Engineer: How does a small helical binder cover a patch of leucines and tryptophans while accommodating the charged and polar groups around it?

Analyst: That is the problem posed by this target, a helix-turn-helix transcriptional regulator from Rhizobiaceae. The structures and outcomes discussed here are all computed, and none is measured.

Engineer: The target sequence is MIKVLEGRWKLPILLRLSRGGPMRFSDLARSIPDISKRMLSQQLKQMQIDGLVRRITADATLTRVEYQLTDWGKGLKPSLASLVEWAQKAPRHGKHAKKACHQTRLPPGDM

The starting binder, a 79-residue minibinder, is PPSPYEVAILRLRELVEEGEVEAEDIEIFEALSPERRREFERNMRELVRALRRSASPATPERILRAVLIYIVKTLRSNQ

Co-folded model of the target and the binder:
């Protein structure tokens, strides 16, 4: 459920594609740790539906499939990169708020 | 009108109830300093503005959800 639909993978995929031109499926899969090929294929298909990514098929030779960001997807890059960098930045005033953050016992919403 | 941080908090709590994230995942985000909250809000406003150029209104919600999940897990792993 969480793995299939969620943003664990979409930001990494988008950021990898934002670095340059088209990438082949296999190269993209290799560049993102721990993603399965099935998950990557599913995420790319959804990102195509969302208008973030387009698929480029090489002619005639069967399997030269590459992916790149659409212009709209490229337009999101600055904002997404800023949020990612902000989230990765170590806090300078640096106290974490709580040590009792281990509450996996909290009932998760089952809805 | 709620700030982008307040909206994000409410949305993240819904995601915890839905089982998409754990309650521990959002605790660092809930405890952000005022300075970090302002930085988040500035960055989030930029993203929302970029998303309004979407060809489909349904797309912004899916992207915002993915961003929030990524952010809270990244914050947790970085503590």
């Amino acid at each position: 459920m969480i793995k299939v639909l969620e943003g664990r993978w979409k930001l990494p995929i988008l950021l990898r594609l934002s670095r340059g031109g088209p990438m082949r499926f296999s190269d993209l899969a290799r560049s993102i740790p721990d993603i399965s090929k099935r998950m990557l294929s599913q995420q790319l298909k959804q990102m195509q539906i969302d208008g973030l990514v387009r698929r480029i098929t090489a002619d005639a030779t069967l399997t030269r499939v590459e992916y790149q960001l659409t212009d709209w997807g490229k337009g999101l890059k600055p904002s997404l990169a800023s949020l990612v960098e902000w989230a990765q930045k170590a806090p300078r005033h640096g106290k974490h708020a709580k040590k009792a953050c281990h509450q996996t016992r909290l009932p998760p919403g089952d809805m | 009108p709620p700030s982008p941080y307040e909206v994000a908090i409410l949305r993240l709590r819904e995601l915890v109830e839905e089982g998409e994230v754990e309650a521990e995942d959002i605790e660092i985000f809930e405890a952000l300093s005022p300075e970090r909250r302002r930085e988040f809000e500035r960055n989030m406003r930029e993203l929302v503005r970029a998303l309004r150029r979407s060809a489909s209104p349904a797309t912004p919600e899916r992207i915002l959800r993915a961003v929030l999940i990524y952010i809270v897990k990244t914050l947790r792993s970085n503590q």

Where do they meet?

Analyst: Mainly along binder helices 3 and 4. Helix 3 runs past target Trp72, Leu83 and Trp86, while helix 4 reaches target Leu11, Asp50 and Ala87.

Engineer: What happens to the binder with Asn43Phe and Gln79Phe?

Analyst: The pair is predicted to be harmless, so the start remains the running best. In helix 3, Phe43 keeps the asparagine's contacts with target Ser82 and Leu83 and adds Trp86. The previously free binder tail now meets target Pro91 and Arg92, without evident benefit.

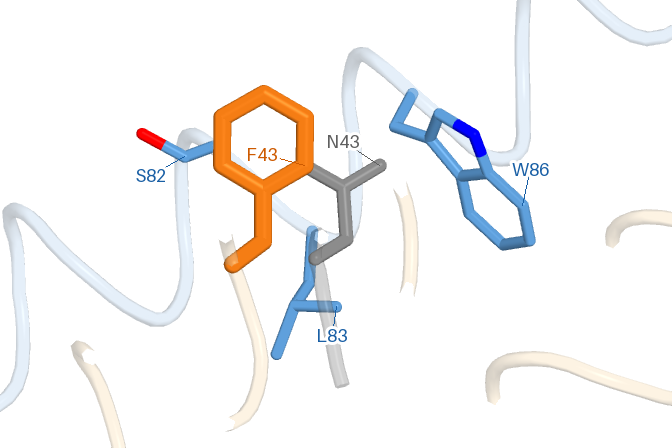
Asn43Phe beside target Ser82, Leu83 and Trp86, with the old side chain gray, the new one orange and target residues blue. In every panel, a dashed line is a polar contact in that particular model; a bond that most other predictions lack is treated as absent in the text.

Engineer: And Glu24Asp, in helix 2?

Analyst: It is predicted to be neutral and is not kept. Neither acid makes a lasting contact with the target.

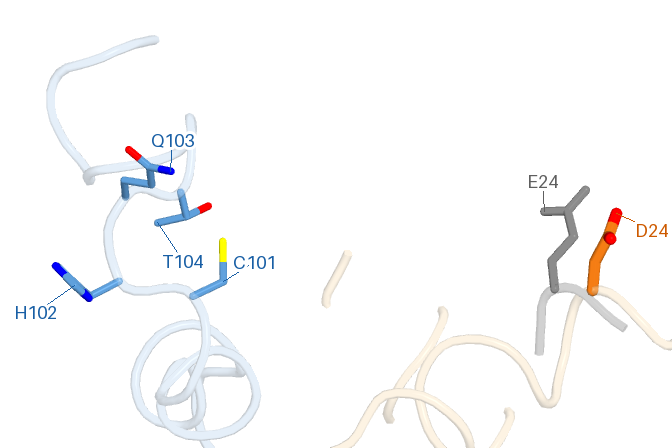
Glu24Asp with target Cys101, His102, Gln103 and Thr104.

Engineer: What about Glu46Tyr with Arg62Glu?

Analyst: No predicted gain or loss, so the running best stands. Tyr46 trades a backbone hydrogen bond to target Ser79 for packing against Pro78 and Ser79. Reversing the charge at binder position 62 swaps a salt bridge with target Asp50 for one with Lys10, and the binder shifts.

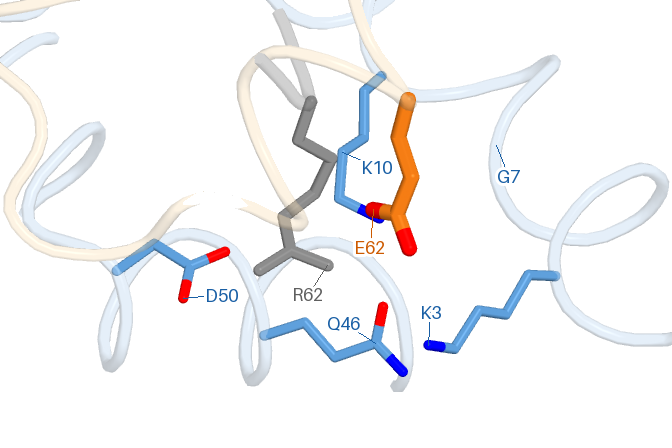
Arg62Glu among target Lys10, Gln46 and Asp50.

Engineer: Suppose helix 3 takes Phe40Pro and Glu46Asn.

Analyst: That is predicted to destabilize the complex, and is dropped. Phe40 lies against target Leu83 and Trp86, but proline reaches only Trp86, and Asn46 merely grazes target Ser79. Binder Arg36 and Glu39 lose their hydrogen bonds to Trp86. Proline may distort the helix, though the substitutions are not separated.

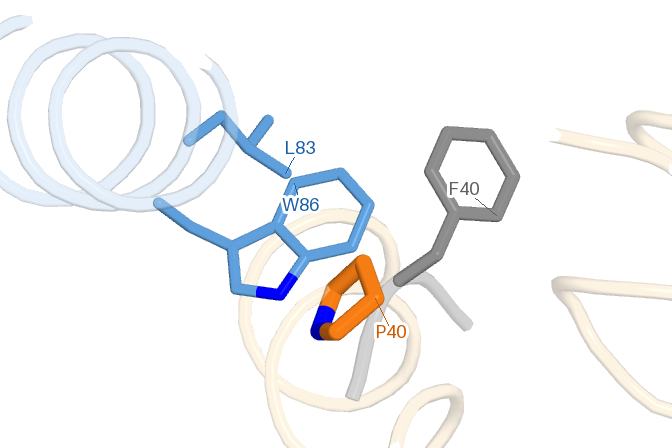
Phe40Pro against target Leu83 and Trp86.

Engineer: How does Ile63Met fare, in helix 4?

Analyst: It is predicted to be helpful and becomes the running best. Isoleucine touches target Leu52 and Trp72, whereas methionine contacts Leu52 and Leu14. Its longer, flexible chain probably seats the helix better, since binder Thr59, Ala66 and Ile69 gain contacts with target Asp50, Lys10 and Gly7, respectively.

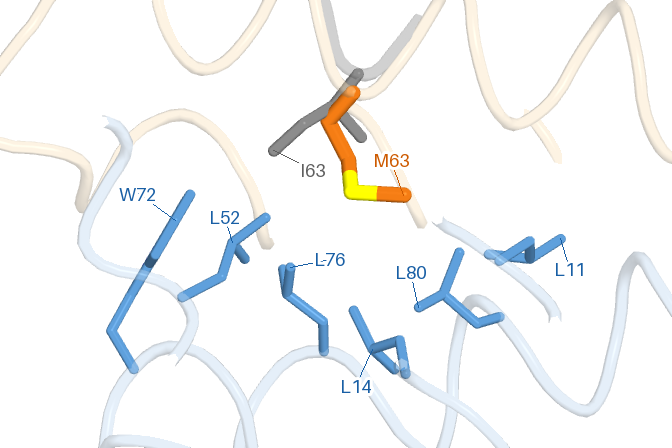
Ile63Met among target Leu14, Leu52 and Trp72.

Engineer: On that background, what do Asn43Lys and Arg53Gly do?

Analyst: They give a predicted gain, and both carry forward. Lys43 keeps the contact with target Leu83, reaches Trp86 and hydrogen-bonds to Ser82, as suits a greasy stem with a polar tip. Arg53 only brushes target Trp72, while Gly53 hydrogen-bonds to it through the backbone. Either substitution could be responsible.

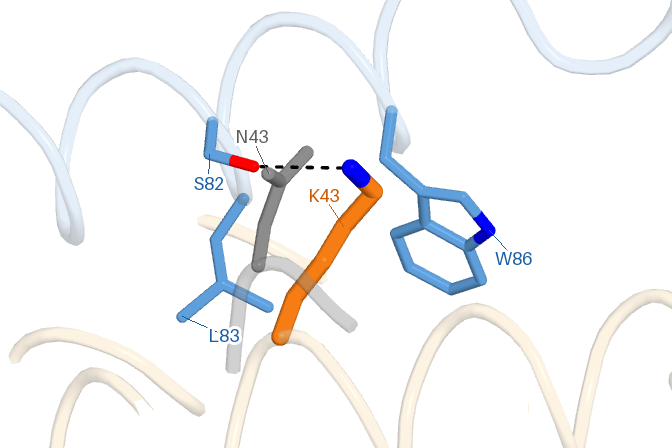
Asn43Lys with target Ser82, Leu83 and Trp86.

Engineer: What about Glu46Tyr alone?

Analyst: It is predicted to be harmless, and is left out. Glu46 now only skims target Ser79 and Ser82. The ring rests on target Pro78 and Ser79, apparently adding little.

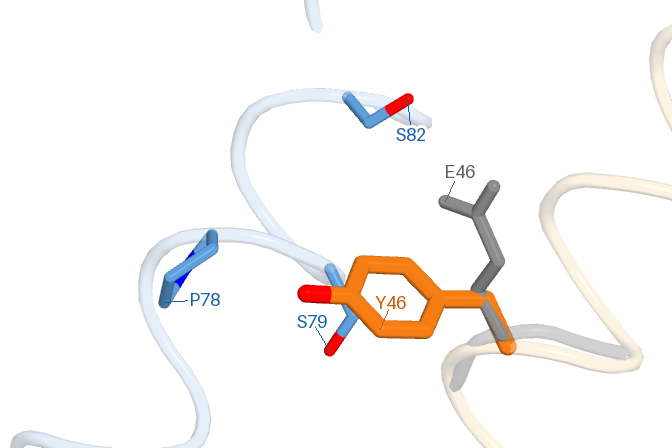
Glu46Tyr near target Pro78, Ser79 and Ser82.

Engineer: And Ala8Ser, in helix 1?

Analyst: This mutant is predicted to stabilize the complex and becomes the running best. Neither side chain holds a target contact, but binder Glu20 now packs against target Leu5 and hydrogen-bonds to the Glu6 backbone. The contacts do not explain how serine brings this about.

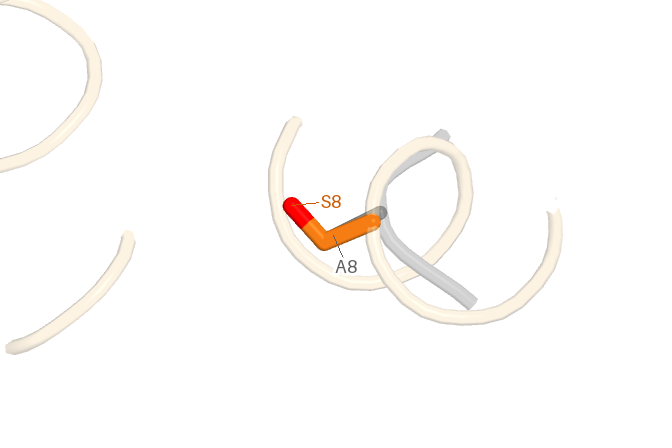
Ala8Ser, with no target residue close enough to draw.

Engineer: What does Arg36Tyr do in helix 3?

Analyst: The predicted effect is neutral, so arginine stays. It packs on target Trp86 and hydrogen-bonds to the backbones of Trp86 and Lys89, but sits near Lys89's positive charge. Tyrosine touches target Ala90 instead, and binder Glu39 loses its hydrogen bond to Trp86. Relief from repulsion may offset the lost bonds.

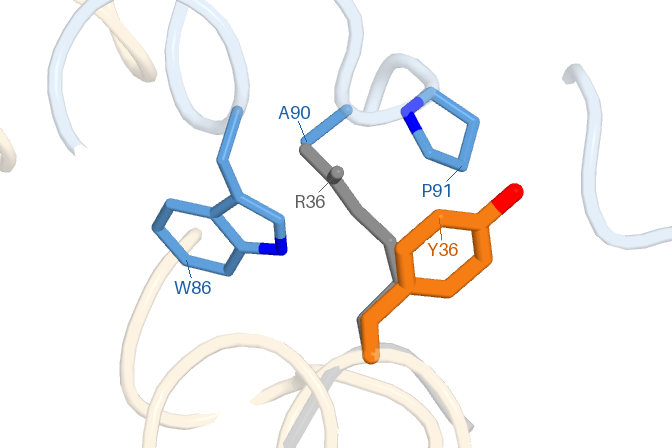
Arg36Tyr near target Trp86, Ala90 and Pro91, with the old binder laid onto the new pose.

Engineer: And Arg36Met together with Leu51Ser?

Analyst: A large predicted loss, so neither is kept. Met36 touches target Trp86 and Ala90 without arginine's hydrogen bonds. Ser51 replaces leucine's packing on target Trp72 and Leu76 with a backbone hydrogen bond to Trp72, and the binder shifts. Since position 36 tolerates tyrosine, losing leucine is the likelier cause, though unproven.

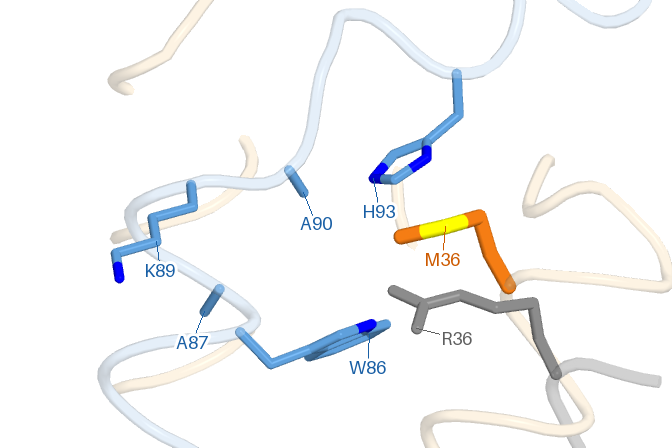
Arg36Met beside target Trp86, Lys89 and Ala90.

Engineer: What follows from Ser54Ala and Arg62Ser?

Analyst: They are predicted to be harmful and are discarded. Loop residue 54 still touches target Trp72. Ser62 hydrogen-bonds to target Lys10 but gives up Gln46 and the Asp50 salt bridge, and binder Glu20 loses its contacts. Glu62 retained a salt bridge, so having none may matter.

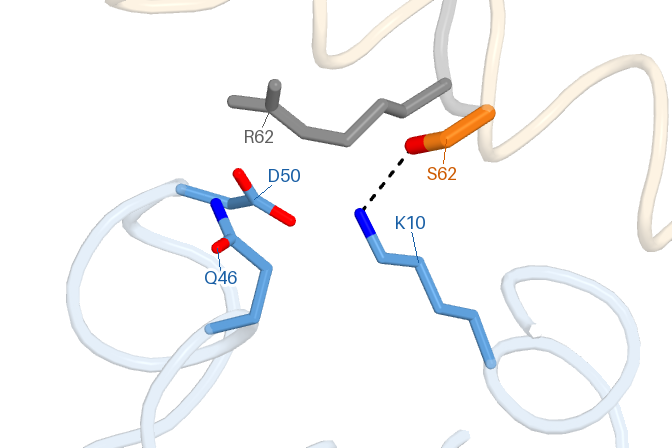
Arg62Ser with target Lys10, Gln46 and Asp50.

Engineer: How about Tyr70Met, in helix 4?

Analyst: It is predicted to destabilize the complex greatly, so tyrosine stays. The ring spans target Leu11, Pro12, Leu15 and Val84, while methionine reaches only Leu11 and Val84. A narrow chain probably underfills this broad hydrophobic patch. Farther away, binder Phe29 loses target Trp86.

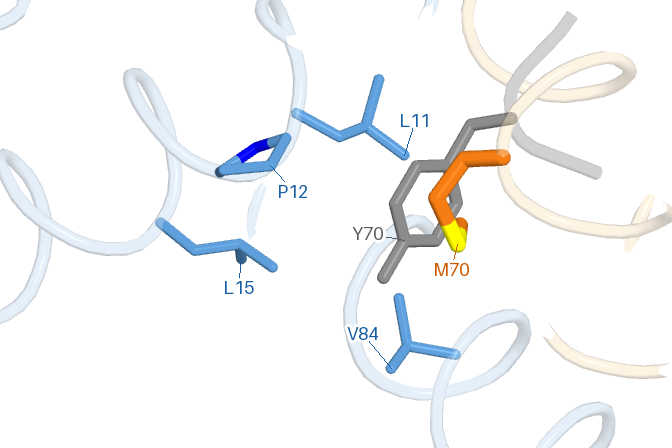
Tyr70Met among target Leu11, Pro12, Leu15 and Val84.

Engineer: And Thr59Val, earlier in that helix?

Analyst: It is predicted to be harmless but is not adopted. Similar in shape, valine keeps threonine's packing on target Asp50 and Trp72, suggesting that the hydrogen bond to Asp50 is dispensable.

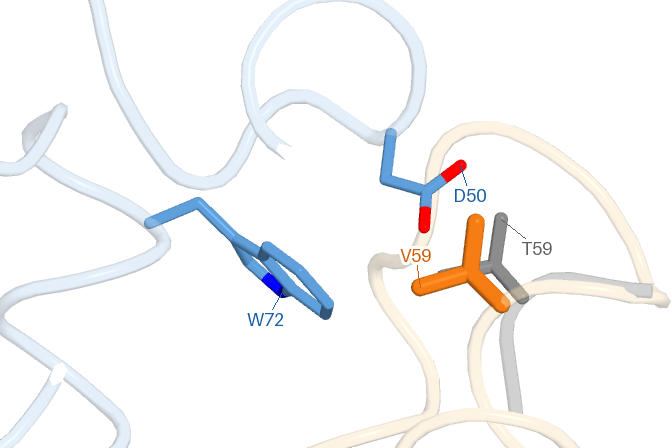
Thr59Val beside target Asp50 and Trp72.

Engineer: What about Glu17Arg with Ala66Tyr?

Analyst: The pair is predicted to be very harmful, and the running best stands. Position 17 in helix 1 has no lasting target contact either way. Tyr66 touches target Lys10 as alanine does, but binder Glu20 loses target Leu5, Glu6 and Gly7. Crowding by the ring or the nearby charge reversal could be responsible.

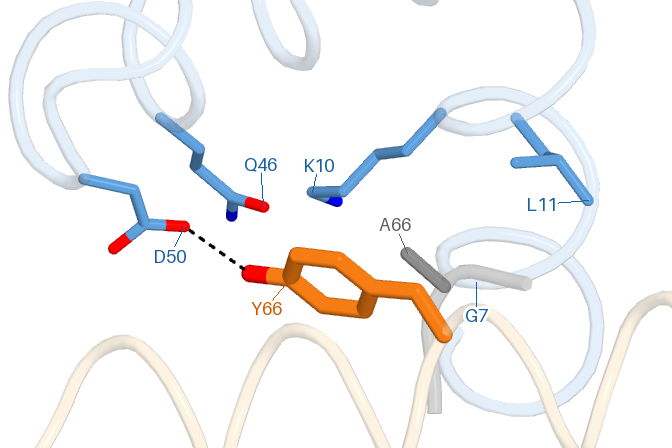
Ala66Tyr near target Gly7, Lys10 and Leu11.

Engineer: And Leu47Glu, in helix 3?

Analyst: It brings a large predicted loss and is rejected. Leucine nestles against target Ser79, Leu80 and Leu83, whereas the mutant cannot be placed reliably on the target. Burying a carboxylate among leucines is probably too costly.

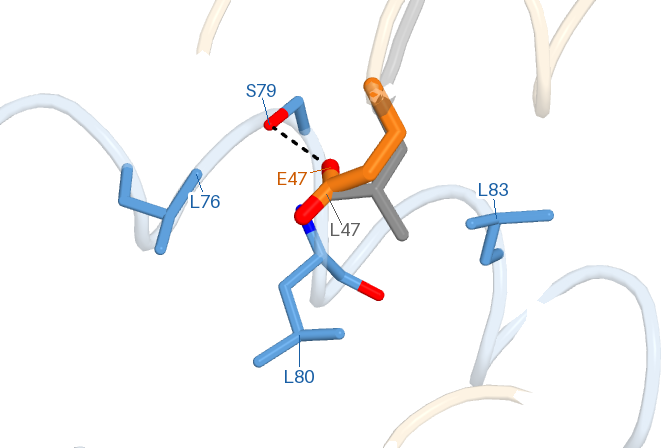
Leu47Glu with target Ser79, Leu80 and Leu83.

Engineer: What does Thr59Arg do?

Analyst: It is predicted to be harmful, so threonine remains. Arginine holds neither target Asp50, despite its opposite charge, nor Trp72. Other binder residues gain contacts with Trp72, but binder Glu20 lets go of the target. Given the valine result, this spot seems to prefer a compact side chain.

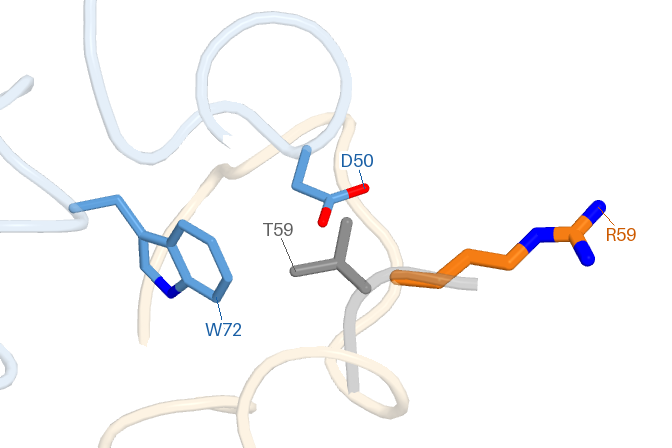
Thr59Arg near target Asp50 and Trp72.

Engineer: Which design is best overall?

Analyst: The one carrying Ala8Ser, Asn43Lys, Arg53Gly and Ile63Met, a large predicted gain over the start, with a confidently modelled interface. Its sequence is PPSPYEVSILRLRELVEEGEVEAEDIEIFEALSPERRREFERKMRELVRALRGSASPATPERMLRAVLIYIVKTLRSNQ

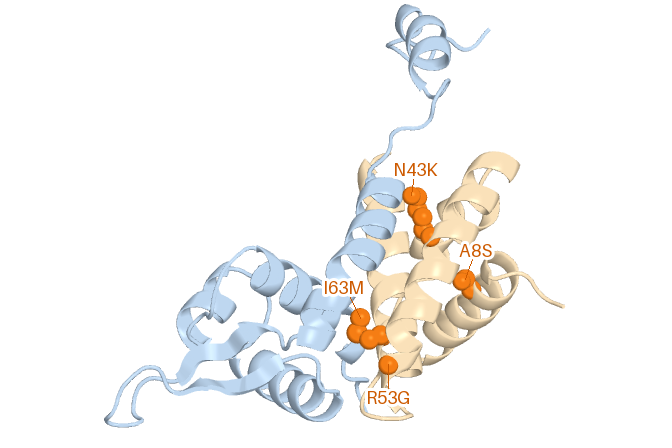
The final complex, with the target pale blue, the binder pale orange and side chains that differ from the start as orange spheres.

Engineer: So what does this target want from a binder?

Analyst: The predictions favor a hydrophobic center: binder Leu47 against target Leu80 and Leu83, a broad ring at 70 over target Leu11 and Pro12, and flexible Met63 reaching target Leu14. Paired substitutions suggest, less firmly, keeping binder Phe40 by target Trp86, Leu51 by target Trp72, and a small residue at 66.

Around that center, they favor a compact residue at 59, a salt bridge from 62, Lys43 together with Gly53, and Ser8, which accompanies binder Glu20's contacts with the target backbone. They argue against charge at 47, a narrower side chain at 70, arginine at 59 and, probably, proline within helix 3.